Client: What surface does the binder cover? It is a nanobody against a sugar ABC transporter substrate-binding protein from Enterobacterales.

The target sequence is: MKNVYYDEGFSGNNKYTFEVYELDDGSYKAVARRWNRKLNLVNVETHFVATTRADLREQNYPRTRQVKIFLNSDFWSNQNGQD

The starting nanobody is: EVQLQASGGGLVQAGGSLRLSCAASGRTSLIRIMAWFRQAPGKEREFVTAIQPSNGRTSYTDSVKGRFTISRDNAKNTVYLEMNSLKPEDTAVYYCATDLVDDRDPFSEEDTELYWGQGTQVTVSS

The two are predicted to dock like this:
């Protein structure tokens, strides 16, 4: 399992992370988390599983800044060097 | 609303042990994290330890690692703080606190305050 995307942001006492992993079979897992910074623990966590990059784009993500940034990021432009 | 009742404080000699309890009642389905803080005289309230009741994951401040253990009894909506090898520096009022999450907007960016219970005094004598 390989981490292929990471972003984080802050809003007051909350930290938000968004992570994407490519599994050994070429499928994907995404994880959205909210952290309580004073307690240093996650208080909200949602997982998404996708077979393909197209499927990964179409998941029912929470509407956080980190998800918006992900959906507009260079992750989607990232090819094997072939245009 | 959520109500938090901390208990189990007392006077103990250095090297001794105490077990604190924090019982939650009311809208306990909103609880995501339960925590202990402490406040020594003349100091700001400081984080001690926390647990996620749903999965048992914990966080500890460095000064209590190896001496304090937080645990849970979900059937009673209660967390415990087992304090061993107590030092005079552990003398403080210990507070139970909780981080509530509304399932209707769990990723809200609104800044939320911790919800606090009454404190219980722990005094460690030499």
């Amino acid at each position: 399992m390989k981490n292929v995307y990471y972003d984080e942001g802050f809003s007051g006492n909350n930290k938000y992370t968004f992570e994407v992993y490519e599994l050994d079979d070429g499928s994907y897992k995404a994880v959205a988390r909210r952290w309580n910074r004073k307690l240093n623990l996650v208080n909200v966590e949602t997982h998404f599983v996708a077979t393909t990059r197209a499927d990964l784009r179409e998941q029912n993500y929470p509407r956080t800044r980190q998800v918006k940034i992900f959906l507009n990021s260079d992750f989607w432009s990232n090819q094997n060097g072939q245009d | 609303e959520v109500q938090l009742q901390a208990s189990g404080g007392g006077l103990v000699q250095a090297g001794g042990s105490l077990r604190l309890s924090c019982a939650a009642s009311g809208r306990t389905s909103l609880i995501r994290i339960m925590a202990w803080f402490r406040q020594a005289p003349g100091k700001e309230r400081e984080f001690v330890t926390a647990i996620q009741p749903s999965n048992g994951r914990t966080s500890y401040t460095d000064s209590v690692k190896g001496r304090f253990t937080i645990s849970r009894d979900n059937a009673k909506n209660t967390v415990y703080l087992e304090m061993n090898s107590l030092k005079p520096e552990d003398t403080a009022v210990y507070y139970c606190a909780t981080d509530l999450v509304d399932d209707r907007d769990p990723f809200s960016e609104e800044d939320t305050e911790l919800y606090w219970g009454q404190g219980t005094q722990v005094t460690v004598s030499s």

Consultant: It covers several strands, their adjoining loops and a little of a helix. The structures and all effects on binding are computed by modelling, not measured. Numbering runs sequentially along each chain, without an antibody scheme, and substitutions always refer to the binder. Each candidate is built on the incumbent, the best design so far.

Client: Were the binder to carry Phe107Gln, how would it fare against the starting design?

Consultant: Likely worse. In CDR3, Phe107 nestles among the target's Tyr16, Ala32, Arg33, Arg34, Val44, Thr46, Pro62 and Thr64. Glutamine only grazes part of this pocket, which suggests that a narrow, polar side chain cannot replace a broad ring.

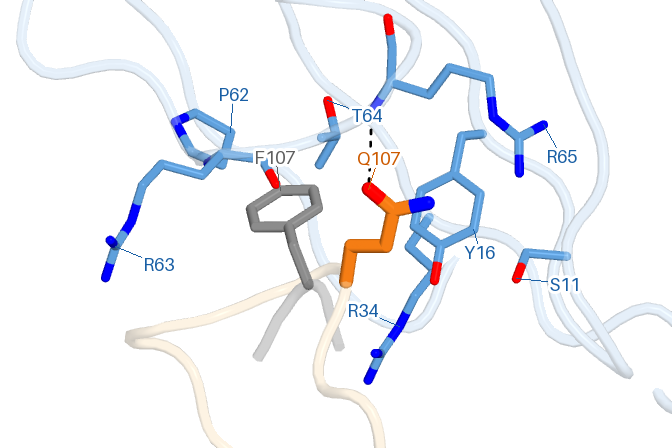
Phe107Gln near target Tyr16, Arg34 and Thr64, with the old side chain gray, the new one orange and target residues blue. Throughout, dashed lines are the polar contacts of just the one model drawn; the text follows the consensus of the predictions, so the two can differ.

Client: Is the Arg32Lys variant worse at binding than the incumbent?

Consultant: No, they are predicted to be comparable. Either long, positive side chain at this CDR1 position rests against target Asn43. Binder Asp111 loses touch with target Gly12 at no evident cost, and the starting design stays.

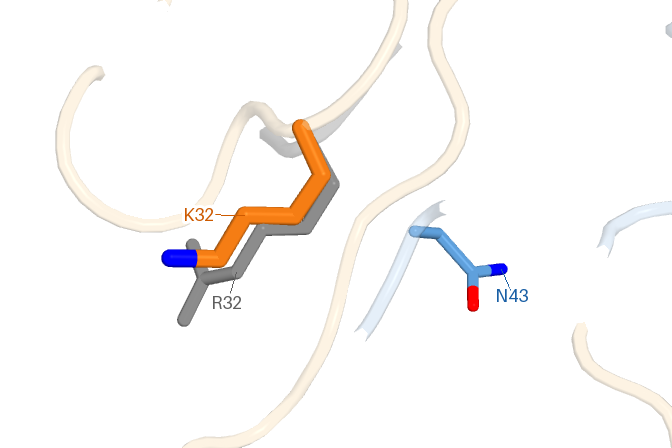
Arg32Lys beside target Asn43.

Client: Which direction does affinity move with Phe107Trp?

Consultant: Upward, in the prediction. Tryptophan keeps nearly all of phenylalanine's neighbours, exchanging target Thr46 for Glu45. Its larger ring system probably fills the pocket more fully. This becomes the incumbent.

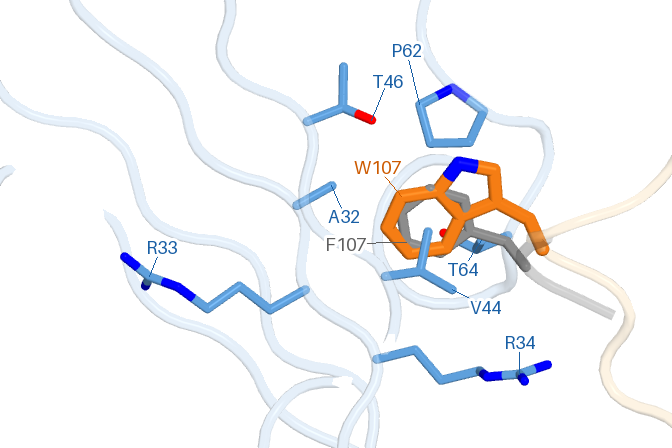
Phe107Trp among target Ala32, Arg33, Arg34, Val44, Thr46, Pro62 and Thr64.

Client: Evaluate Gln52Thr+Arg57Glu+Asp103Glu: better binder, worse binder, or equivalent?

Consultant: A better binder, as modelled, and all three are carried forward with Trp107. In CDR2, Thr52 gives up glutamine's hydrogen bond to the target Val42 backbone, and Glu57 skims target Leu41 but no longer Glu45. CDR3 position 103 has no lasting contact either way. The backbone of binder Glu109 gains a bond to target Asn14, but other CDR3 contacts disappear. The contacts do not explain the gain, and no single substitution can take credit.

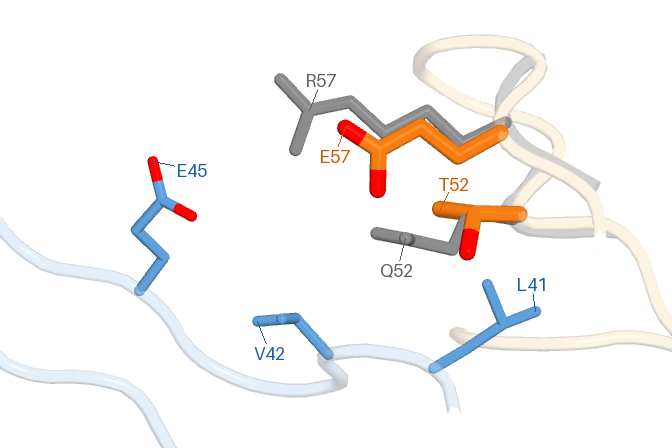
Gln52Thr+Arg57Glu near target Leu41, Val42 and Glu45.

Client: Can you tell me whether Ile33Asn+Glu109Asp+Leu114Ile improves or worsens binding?

Consultant: It is predicted to worsen it. In CDR1, Asn33 leaves target Asn43 and bonds to the Val42 backbone. In CDR3, Asp109 gains a hydrogen bond to target Tyr16 but loses the salt bridge to Arg65, while Ile114 settles against target Lys38. The lost bridge is a plausible cause, though not isolated here.

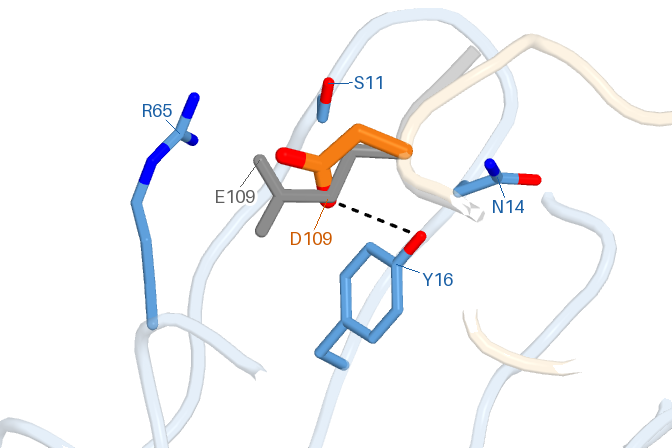
Glu109Asp with target Ser11, Asn14, Tyr16 and Arg65.

Client: Is Ser59Leu predicted to strengthen or weaken binding?

Consultant: To weaken it greatly. Ser59, in CDR2, hydrogen-bonds to the backbone of target Leu39 and lies against Leu41. Leucine keeps only the Leu41 contact. Even beside these greasy residues, a small side chain with a hydroxyl seems to matter more than added hydrophobic bulk.

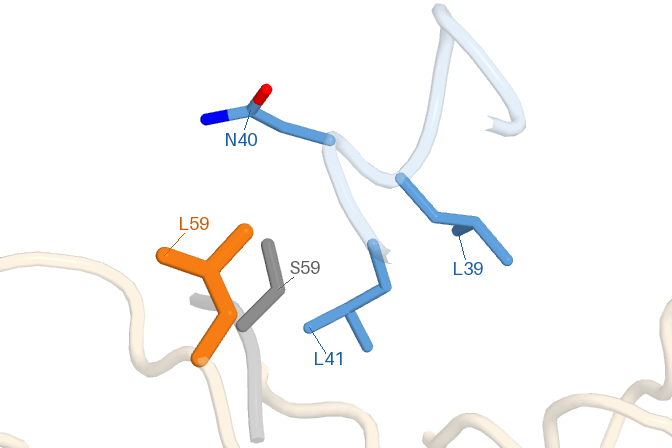
Ser59Leu beside target Leu39, Asn40 and Leu41.

Client: Were the binder to carry Glu57Phe+Ser108Asp+Asp111His, how would it fare?

Consultant: Likely far worse than the incumbent. Phe57 still only brushes target Leu41. In CDR3, Asp108 loses the backbone bond to target Tyr16, and His111 abandons target Gly12 and Asn13. Binder Glu109 also loses target Ser11 and Arg65, so the loop appears to be unseated.

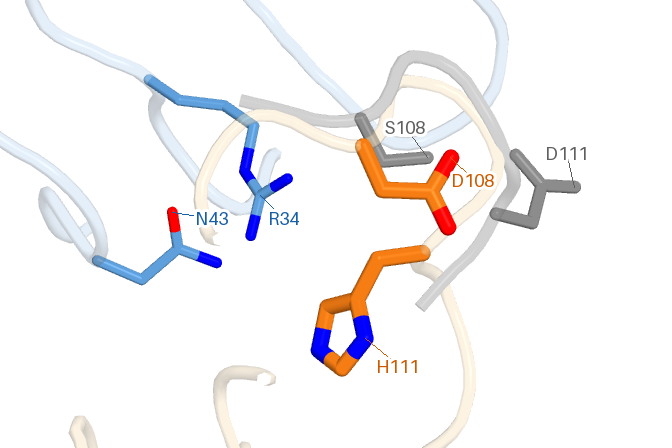
Asp111His+Ser108Asp with target Arg34 and Asn43, the old binder laid onto the new pose.

Client: Is Ser59Ile+Trp107Phe+Ser108Trp worse at binding than the incumbent?

Consultant: Yes, far worse in the prediction. The binder cannot be placed reliably, so there are no new contacts to interpret. The candidate removes the Ser59 hydroxyl, shrinks the ring at 107 and adds bulk at 108, and any of these could contribute.

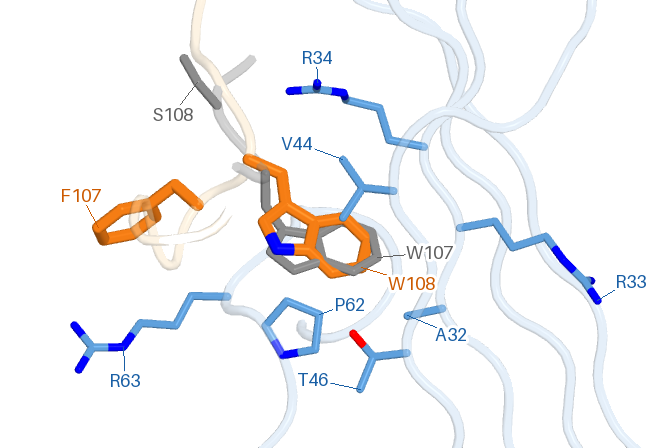
Ser108Trp+Trp107Phe with target Ala32, Arg33, Arg34, Val44 and Pro62.

Client: Which direction does affinity move with Ser59Met+Glu109Phe+Asp111Leu?

Consultant: Sharply downward, by the prediction. Met59 touches target Asn40 and Leu41 but cannot reproduce serine's bond to Leu39. Phe109 and Leu111 find no stable partners, and binder residues 108 and 110 lose backbone bonds to target Tyr16 and Asn14. Hydrophobic groups seem ill suited to this polar patch, although the change at 59 might alone explain the drop.

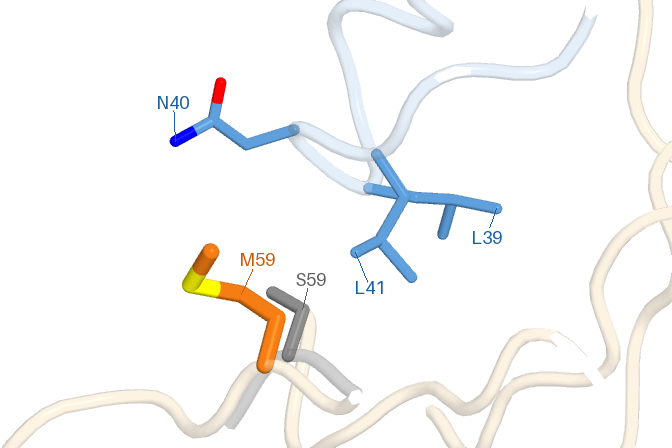
Ser59Met beside target Leu39, Asn40 and Leu41.

Client: Evaluate Ile33Thr: better, worse, or equivalent?

Consultant: A much worse binder, as computed. Binder Ile33 spans target Leu39, Leu41 and Asn43, whereas threonine reaches only the leucines. It is branched like isoleucine but smaller and polar, so it probably covers this hydrophobic patch poorly.

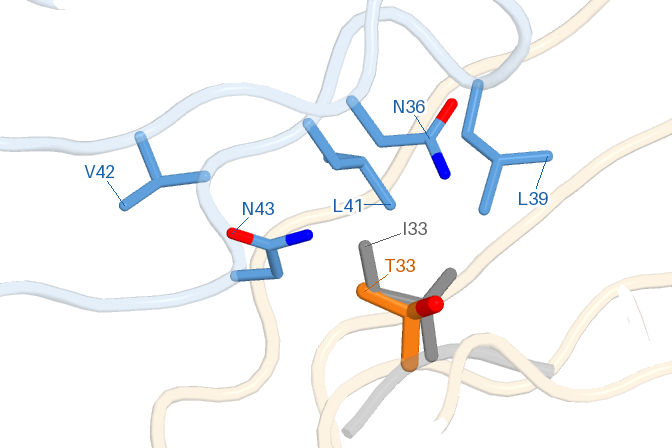
Ile33Thr near target Leu39, Leu41 and Asn43.

Client: Does Glu57Asp+Ser108Tyr+Leu114Ile improve or worsen binding?

Consultant: It is expected to worsen it greatly. Asp57 remains peripheral, and Ile114 makes firmer contact with target Lys38 and Leu39. However, Tyr108 loses the backbone bond to target Tyr16, and binder Glu109 and Glu110 lose theirs to target Asn14. A bulky residue at 108 may distort the loop, though the other changes could share the blame.

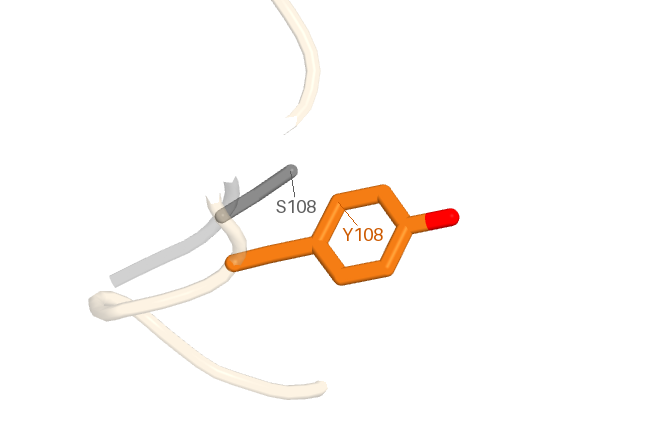
Ser108Tyr, with no target residue close enough to be drawn.

Client: Is Ile33Leu+Asp99Glu+Leu114Gln predicted to strengthen or weaken binding?

Consultant: To weaken it considerably. Leu33 trades target Leu39 for Asn36. In CDR3, Glu99 preserves aspartate's hydrogen bonds to target Asn36 and Asn43, while Gln114 drifts out of contact. Binder Ala35 and framework Phe37 also part from target Leu39, so the likely problem is the loss of the hydrophobic cradle around that leucine.

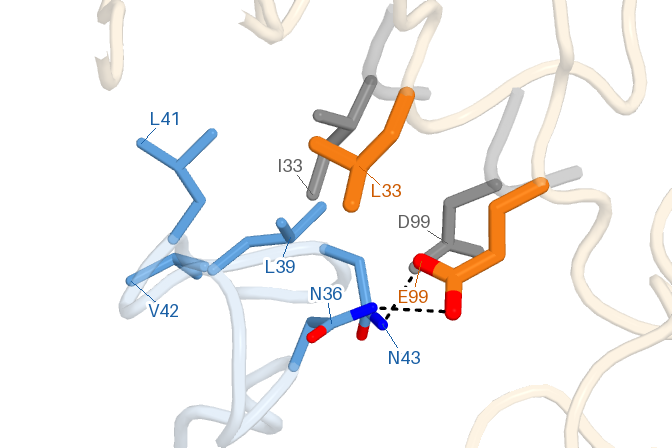
Ile33Leu+Asp99Glu near target Asn36, Leu39, Leu41 and Asn43.

Client: How would a binder carrying Glu57Asp+Pro106Ser+Ser108Thr fare against the incumbent?

Consultant: Likely worse. Asp57 again just skims target Leu41. In CDR3, Ser106 stays against target Val44 and adds a backbone bond to Arg34, and Thr108 keeps serine's backbone bonds. Yet binder Glu109 loses its bond to target Asn14 and its side-on contact with Ser11. Removing the rigid proline or adding a branch at 108 may shift the loop, but the contacts do not settle the cause.

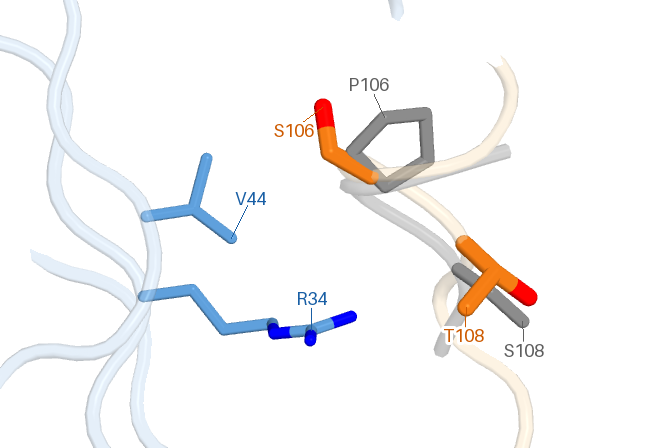
Ser108Thr+Pro106Ser near target Arg34 and Val44.

Client: Is Glu109Asp alone worse at binding than the incumbent?

Consultant: Yes, it is predicted to be worse. Aspartate keeps the charge but is one carbon shorter. It hydrogen-bonds to target Tyr16 while losing Ser11 and, once again, the salt bridge to Arg65. Reach evidently matters as well as charge.

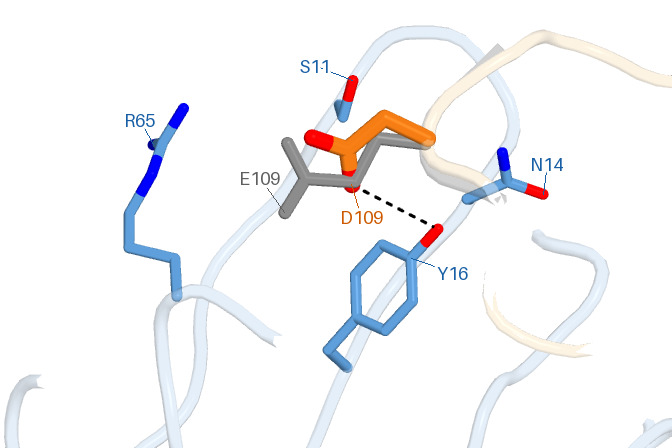
Glu109Asp with target Ser11, Asn14, Tyr16 and Arg65.

Client: Which direction does affinity move with Ile33His?

Consultant: Downward, as modelled. Histidine still meets target Leu39, Leu41 and Asn43 and adds a bond to the Val42 backbone, but binder Asp99 loses its hydrogen bond to target Asn43. A flat, polar ring probably fits among the leucines less well than isoleucine, and the extra bond does not compensate.

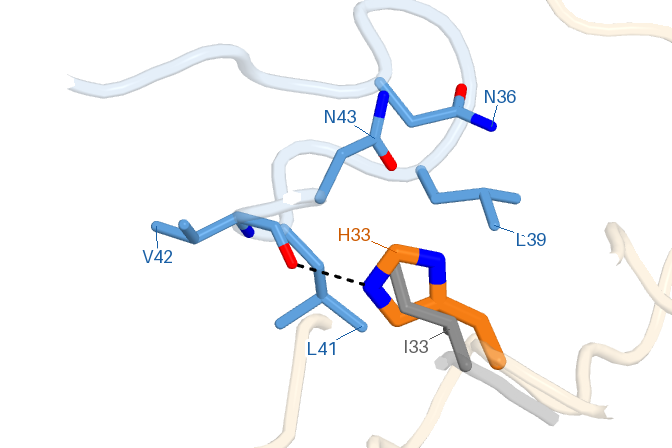
Ile33His near target Leu39, Leu41, Val42 and Asn43.

Client: Evaluate Arg32Tyr+Thr58Asn+Ser108Asn: better, worse, or equivalent?

Consultant: Predicted to be a far worse binder. Tyr32 still rests on target Asn43, Asn58 in CDR2 only grazes target Leu41, and Asn108 keeps the backbone bonds to target Tyr16 and Arg34. Binder Glu109 and Glu110 lose their bonds to target Asn14, which may contribute, but contacts at the substituted positions do not explain so large a fall.

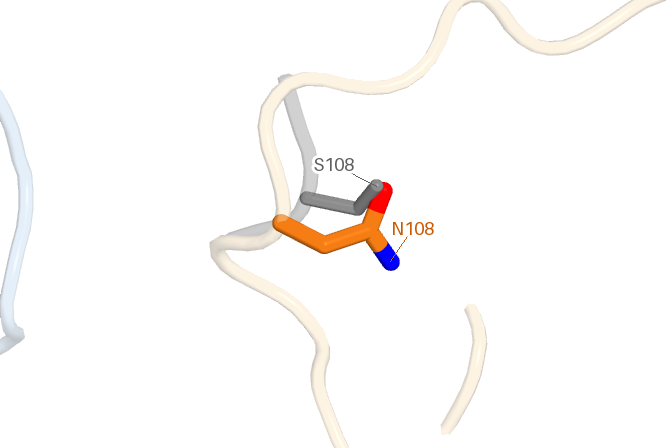
Ser108Asn, with no target residue near enough to be shown.

Client: Which design is best overall?

Consultant: The one carrying Gln52Thr+Arg57Glu+Asp103Glu+Phe107Trp. It is predicted to bind far better than the start, with a confidently modelled interface.

Its sequence is: EVQLQASGGGLVQAGGSLRLSCAASGRTSLIRIMAWFRQAPGKEREFVTAITPSNGETSYTDSVKGRFTISRDNAKNTVYLEMNSLKPEDTAVYYCATDLVDERDPWSEEDTELYWGQGTQVTVSS

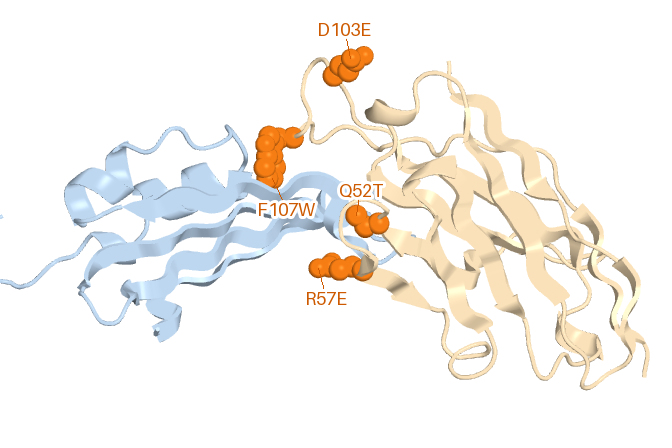
The whole final complex, with the target pale blue, the binder pale orange and the side chains that differ from the start as orange spheres.

Client: What does this target want from a binder?

Consultant: The predictions favor a large aromatic at binder position 107, with tryptophan the best tried, in the pocket lined by target Tyr16, Arg34, Val44 and Pro62. At 109 they favor glutamate, long enough to reach target Arg65. Around target Leu39 and Leu41, they favor isoleucine at binder position 33, supported by Ala35, Phe37 and Phe47, and a small hydrogen-bonding serine at 59. Binder Asp99 supplies hydrogen bonds to target Asn36 and Asn43, and position 32 accepts arginine or lysine.

They also favor keeping binder Ser108, Glu110 and Asp111, in the stretch that bonds to target Asn13, Asn14, Tyr16 and Arg34, although that evidence is indirect: 108 and 111 change only in combinations, and 110 is untested. On these predictions, avoid polar residues at 33, hydrophobic bulk at 59, glutamine at 107, a shorter acid at 109, and changes that disturb the CDR3 backbone's hydrogen bonds to the target.